# Editing a minibinder against a bacterial DM2 domain-containing protein

The target is a bacterial DM2 domain-containing protein: MAKATAKETPTKKAEAPAPKKAAKPAPKKAAQKTSGKTPDGKANSGIMAPLNVSADLAKIVGKEPLPRTQIIKKIWDYIKANDLQDKENRRMINADKDLKVVFDGKDQVSMFELAKVVNNHVKK

The starting design is an 81-residue minibinder: QRRYRMSERVYERLERVIMRDFERRGVRSDEEFEREAPRFISNALFQFRGLDPNREYSEEDAERLLRRVRRAFLRMLRRRQ

Modelled complex:
């Protein structure tokens, strides 16, 4: 039922990491000295441009638009947090219920296919 | 328009990107390689598709990339030692 509820496990892990040192606003600062960091002025263009994600993918990475690097990072964080890499062949990812929708119904995809299927769920 | 297969230059570029990720992460062993490589390779391939939506790669291309990256990784380990 609701407590079946695996939610606690994944949510806690996703949340626990960094924030302890919240007193260090480095994340914001690192992102914001930007103007110099993206000298071509295209932090939001090209492959760094935030992309909208499908509703199905949003269950994994959130609804906010994210650059490609962040989208794939969050997907891998999800995969590792839920132990979805196949134990016998770590190149394969075994979909859970939510990820299977992103995988277009496939129960398993390779790390190579992951990039292809995720690409179908992002748009500018 | 075209079935763009990975050229040697593309393999070299993707290899460089992935090897930079290994260096940033401080990956130093075969066990760490097997654990981290799937992420770095999928990240590189995902970004590759973002450069041109018509870019495609076969499983064979991706396997070849993995073999190149593994070879480069072993070379990196030998140089550091």
């Amino acid at each position: 039922m609701a407590k079946a509820t695996a939610k606690e496990t994944p949510t806690k892990k996703a949340e626990a990491p960094a924030p302890k040192k919240a007193a260090k606003p480095a994340p914001k600062k690192a992102a914001q000295k930007t103007s110099g960091k993206t000298p071509d002025g295209k932090a939001n263009s090209g492959i760094m441009a935030p992309l909208n994600v499908s509703a199905d993918l949003a269950k994994i990475v959130g609804k906010e638009p994210l650059p490609r690097t962040q989208i794939i990072k969050k997907i891998w964080d999800y995969i590792k947090a839920n132990d979805l890499q196949d134990k016998e062949n770590r190149r394969m990812i075994n979909a859970d219920k939510d990820l299977k929708v992103v995988f277009d119904g496939k129960d398993q995809v390779s790390m190579f296919e992951l990039a292809k299927v995720v690409n179908n769920h992002v748009k500018k | 328009q075209r079935r763009y297969r990975m050229s040697e230059r593309v393999y070299e570029r993707l290899e460089r990107v992935i090897m930079r990720d290994f260096e940033r992460r401080g990956v130093r062993s075969d066990e760490e390689f097997e654990r981290e490589a799937p992420r770095f390779i999928s990240n590189a391939l995902f970004q590759f598709r973002g450069l041109d939506p018509n870019r495609e790669y076969s499983e064979e291309d991706a396997e070849r990339l993995l073999r190149r990256v593994r070879r480069a990784f072993l070379r990196m380990l030998r140089r550091r030692q």

Every structure and every gain, loss or tie described here is computed, not measured.

The site is a largely helical surface where target residues I71, I72, W76, M111, F112, A115 and V118 form a hydrophobic patch, bordered by the basic R68, K80, R90, R91 and K116. The binder lays its second helix across this patch, while its third helix meets target R91, M111 and F112. Each trial edits the working design, the best one so far.

## Trial 1: E to Q at position 36, R to I at position 49

In the binder's second helix, E36 grazes target K80 and R49 rests against target N119. Together, the edits make the predicted interaction far weaker, and both are dropped.

No reliable pose emerges. Removing two charges may disturb the polar edges of the interface, but neither edit can be blamed alone.

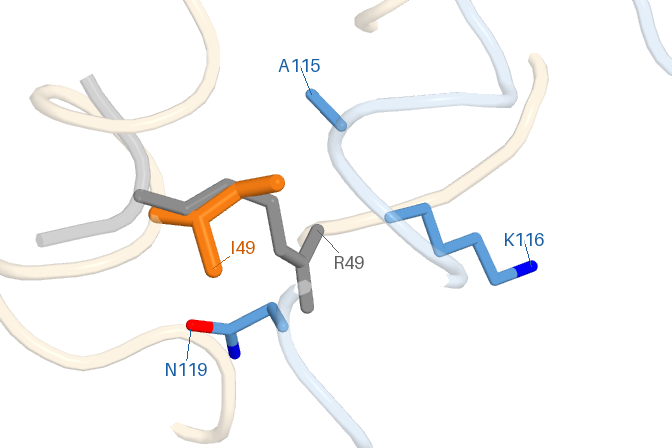
R to I at position 49 near target A115, K116 and N119, with the old side chain gray, the new one orange and target residues blue. The close-ups each come from a single predicted structure, whose polar contacts are dashed; the description keeps to bonds found in a majority of the models.

## Trial 2: P to E at position 38

Binder P38, in the second helix, sits against target W76 and M111. Glutamate makes for a much worse predicted binder, so proline stays.

The variant cannot be placed with confidence. A compact, nonpolar ring probably suits these neighbours better than a carboxylate, which is costly to pull out of water.

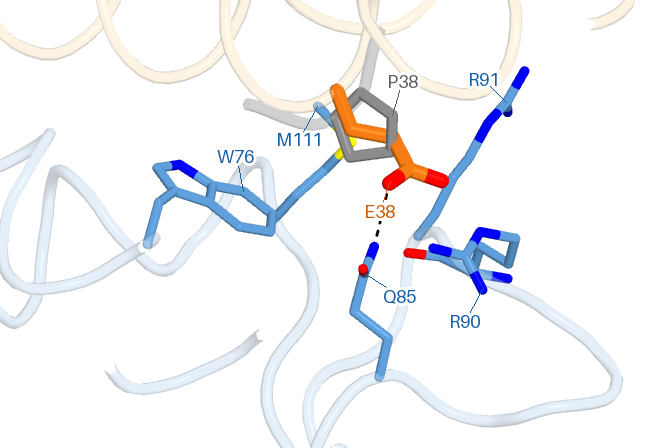
P to E at position 38, with target W76, Q85, R90, R91 and M111.

## Trial 3: A to F at position 62

Consider binder A62, which touches target F112 from the third helix. Phenylalanine leaves computed binding about the same and is not kept.

The ring reaches target M111 as well as F112, but binder I41 loses its contact with both. The new packing may simply replace the old.

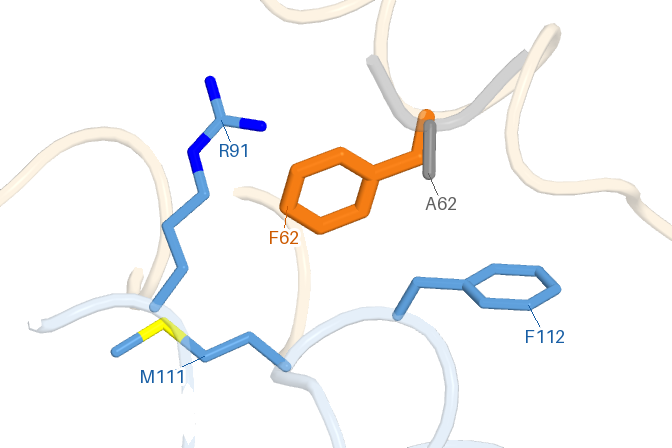
A to F at position 62, with target R91, M111 and F112.

## Trial 4: P to G at position 53, N to G at position 54

Binder P53 and N54 lie in a loop and make no lasting contact with the target. Modelled engagement improves, and both glycines enter the working design.

They also stay clear of the target, so the contacts do not explain the gain. A more flexible loop might let the helices settle more comfortably.

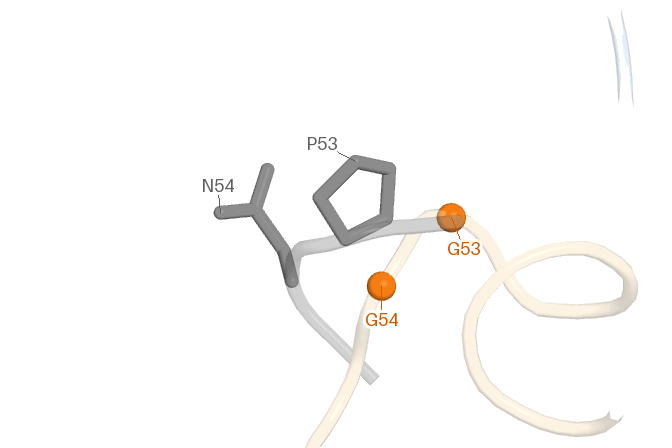
P to G at position 53 and N to G at position 54, with the old binder laid onto the new pose.

## Trial 5: S to D at position 42, F to I at position 46

In the second helix, binder S42 hydrogen-bonds to target W76 and touches M111. Binder F46 nestles among target R68, I71, I72, A115, V118 and N119, with a backbone hydrogen bond to R68. The pair is predicted to make a far looser binder and is discarded.

There is no dependable pose to inspect. Aspartate may bury a charge, and isoleucine may fail to fill the ring's space, but the trial cannot separate these effects.

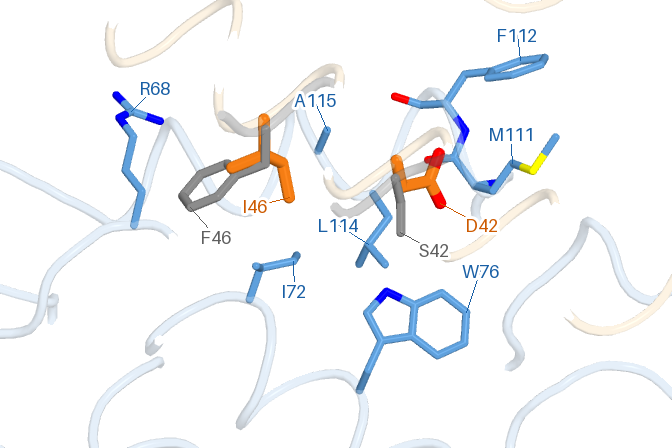
S to D at position 42 and F to I at position 46, laid onto the earlier pose, with target R68, I72, W76, M111, F112, L114 and A115.

## Trial 6: E to K at position 34

Binder E34, early in the second helix, brushes target Q85 and R90. According to the model, lysine diminishes binding, so glutamate remains.

K34 still skims target R90. Placing a positive charge beside this basic loop is a plausible cost, even with so little direct contact.

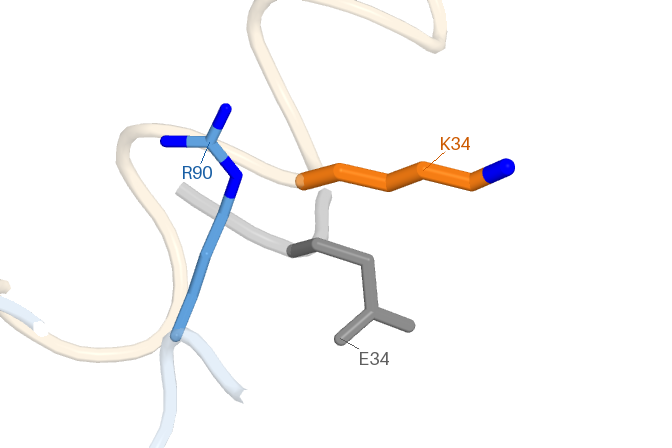
E to K at position 34, with target R90.

## Trial 7: N to I at position 43

Binder N43 leans on target I72 from the second helix. Isoleucine makes the predicted interaction weaker and is set aside.

It still touches I72, but neighbouring binder S42 trades its hydrogen bond to target W76 for one to the M111 backbone. The branched side chain may nudge the helix out of its preferred position.

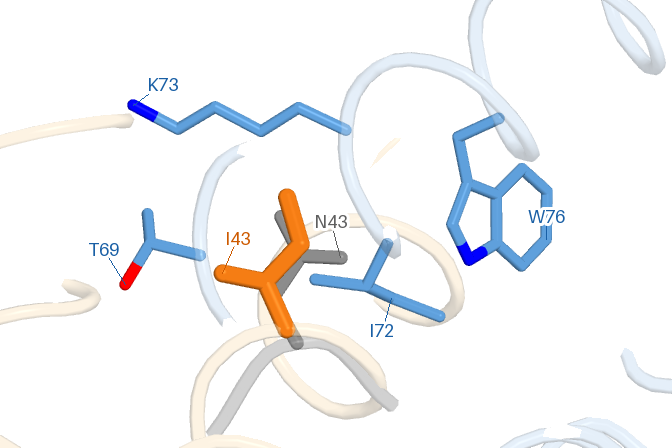
N to I at position 43, with target T69, I72, K73 and W76.

## Trial 8: A to N at position 62

Binder A62 offers target F112 just a methyl group. Asparagine makes for a better predicted binder and is carried forward.

N62 keeps that contact. Binder R49 and E56 now touch target K116, and S42 packs against target W76, although other contacts go, including binder Y57's hydrogen bond to the F112 backbone. The benefit may come from a small resettling of the interface.

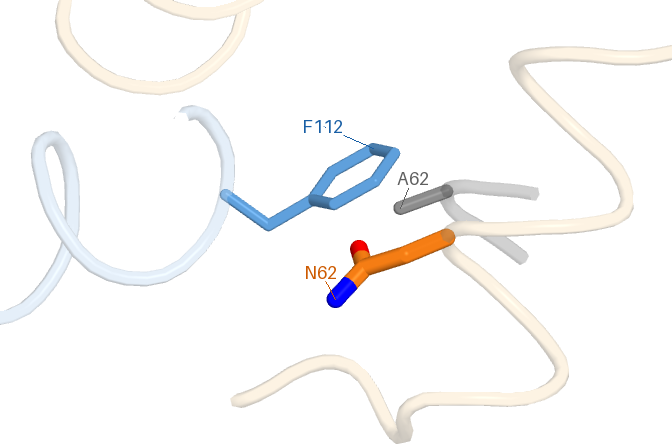
A to N at position 62, with target F112.

## Trial 9: Q to L at position 47

Now take binder Q47, in the second helix against target T69. Leucine helps computed binding and joins the working design.

The side chain switches to target I47, a loop residue and plausibly a better match for a nonpolar group. Farther along the helix, binder E34 gains contact with target R90, and binder R35 regains a backbone hydrogen bond to target Q85.

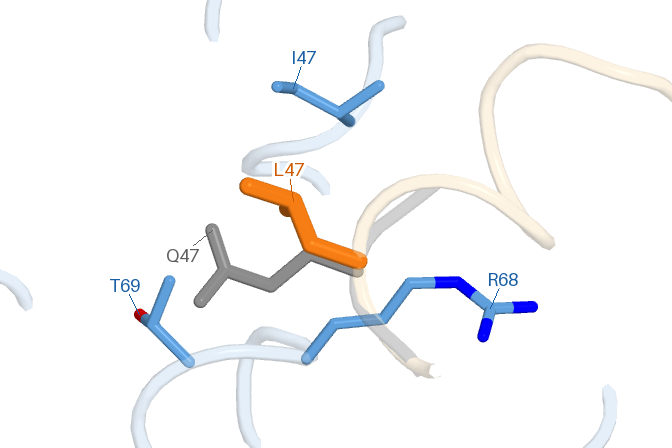
Q to L at position 47, with target I47, R68 and T69.

## Trial 10: N to Q at position 62

Binder N62 rests on target F112, and glutamine extends its amide by one carbon. Modelled engagement falls, so asparagine stays.

Q62 also touches F112, and the contacts offer no explanation. The longer chain may be harder to seat.

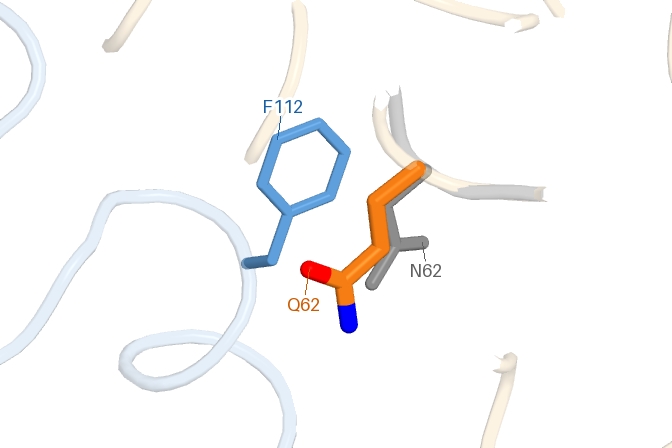
N to Q at position 62, with target F112.

## Trial 11: N to L at position 62

Here binder N62, beside target F112, gives way to a nonpolar residue of similar size. The expected result is a far looser binder, and the edit is rejected.

The pose changes, leaving L62 without a stable target contact. Since phenylalanine ties with alanine here, neither size nor hydrophobicity alone explains the series, and the preference for asparagine may reflect its particular geometry.

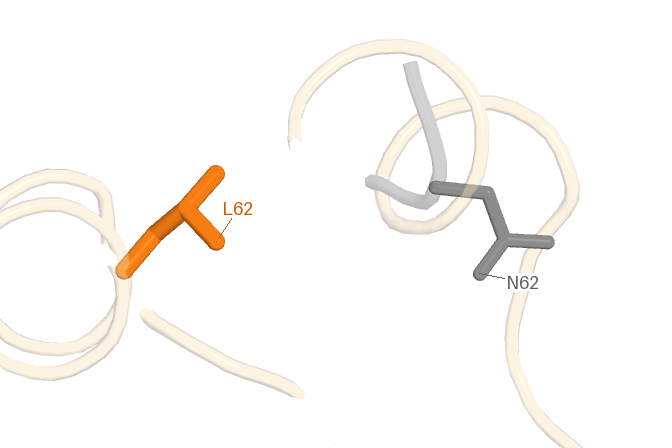
N to L at position 62, with the old binder laid onto the new pose.

## Trial 12: P to I at position 38, L to S at position 47

Binder P38 contacts target W76, R91 and M111, while binder L47 meets target I47. The model suggests that the pair greatly diminishes binding, and neither edit is kept.

No trustworthy pose results. Serine probably gives up leucine's packing, and isoleucine may fit poorly in proline's place, but either could dominate.

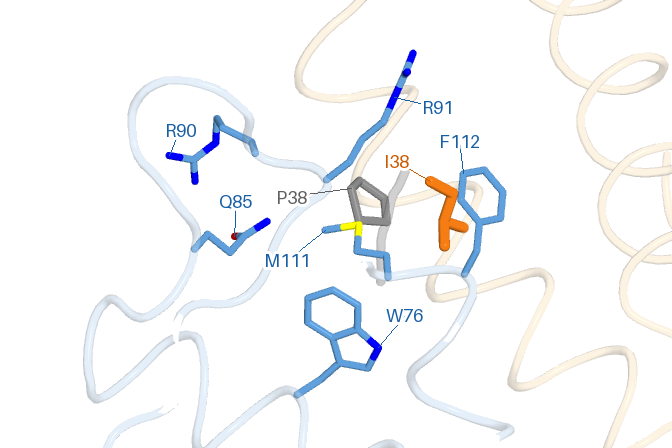
P to I at position 38, with target W76, Q85, R90, R91, M111 and F112.

## Trial 13: I to L at position 41, E to D at position 63

Binder I41, in the second helix, lies against target M111 and F112. Binder E63, in the third, forms a salt bridge with target R91. The predicted interaction becomes weaker, and the working design stands.

L41 keeps both partners, whereas D63 loses the bridge. Aspartate's shorter reach is a reasonable suspect, though leucine's different shape may contribute.

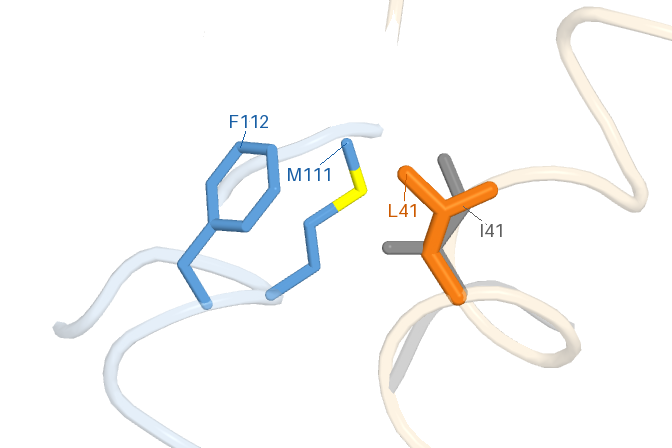
I to L at position 41, with target M111 and F112.

## Trial 14: L to F at position 66

Binder L66 touches target R91 and M111 from the third helix. Phenylalanine makes for an essentially unchanged binder in the prediction, so leucine stays.

The ring meets the same residues, suggesting that there is room for extra bulk but little to gain from it.

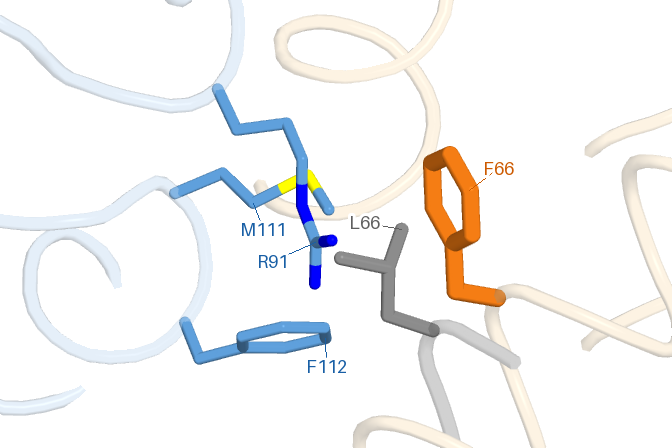
L to F at position 66, with target R91, M111 and F112.

## Trial 15: F to A at position 46

Return to binder F46, whose target partners now include V122 along with R68, I71, I72, A115, V118 and N119. Alanine hurts computed binding severely, and phenylalanine is retained.

A46 touches only R68. This single edit supports the inference that the ring anchors the binder by filling a hydrophobic pocket.

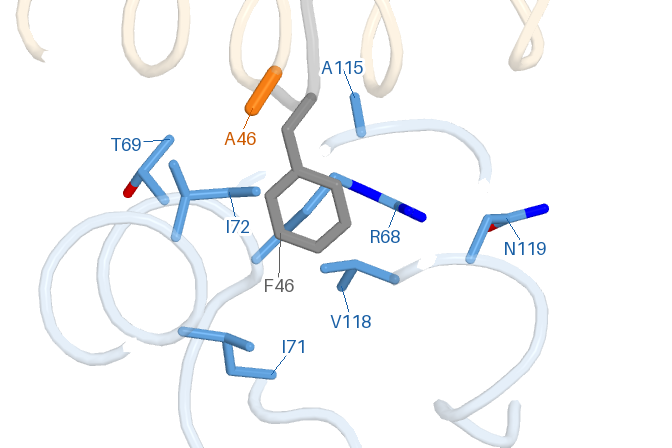
F to A at position 46, with target R68, T69, I71, I72, A115, V118 and N119.

## Trial 16: R to D at position 35

Binder R35, in the second helix, makes a backbone hydrogen bond to target Q85 and lies near the positive target K80. Modelled engagement improves with aspartate, which is adopted.

D35 keeps the Q85 bond, adds a backbone hydrogen bond to K80 and forms a salt bridge with target R90. Exchanging repulsion for attraction is the likely reason.

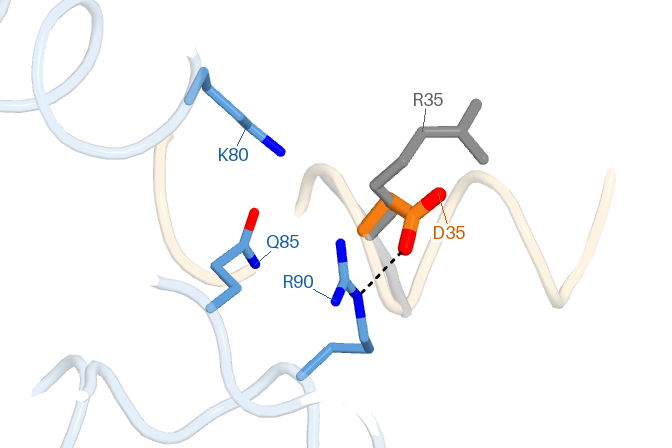
R to D at position 35, with target K80, Q85 and R90.

## The final design and what the target wants

The best design carries D35, L47, G53, G54 and N62: QRRYRMSERVYERLERVIMRDFERRGVRSDEEFEDEAPRFISNALFLFRGLDGGREYSEEDNERLLRRVRRAFLRMLRRRQ

It is predicted to bind far better than the start, with a confidently modelled interface.

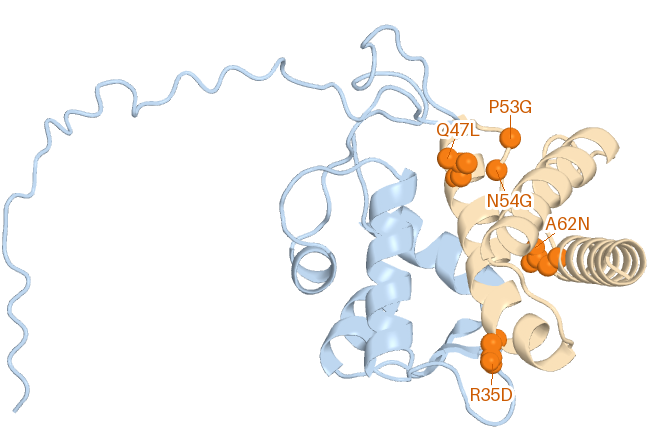
The final complex, with the target pale blue, the binder pale orange and side chains that differ from the start as orange spheres.

The predictions favor a second helix with phenylalanine at position 46 in the hydrophobic pocket, proline at 38 against target W76 and M111, and leucine at 47 against target I47. Binder I41, L45 and L66 cover target M111 and F112, while polar S42 and N43 meet target W76 and I72. Acidic residues suit positions 34 and 35, which face target R90 and R91. Asparagine is the best residue tried at 62, and glycines at 53 and 54 are favored as a pair.

They argue against shrinking position 46, putting glutamate at 38, or facing the basic loop with positive charges. Nor do they reward hydrophobicity everywhere: isoleucine at 43 and leucine at 62 lose ground, and phenylalanine at 62 or 66 adds nothing.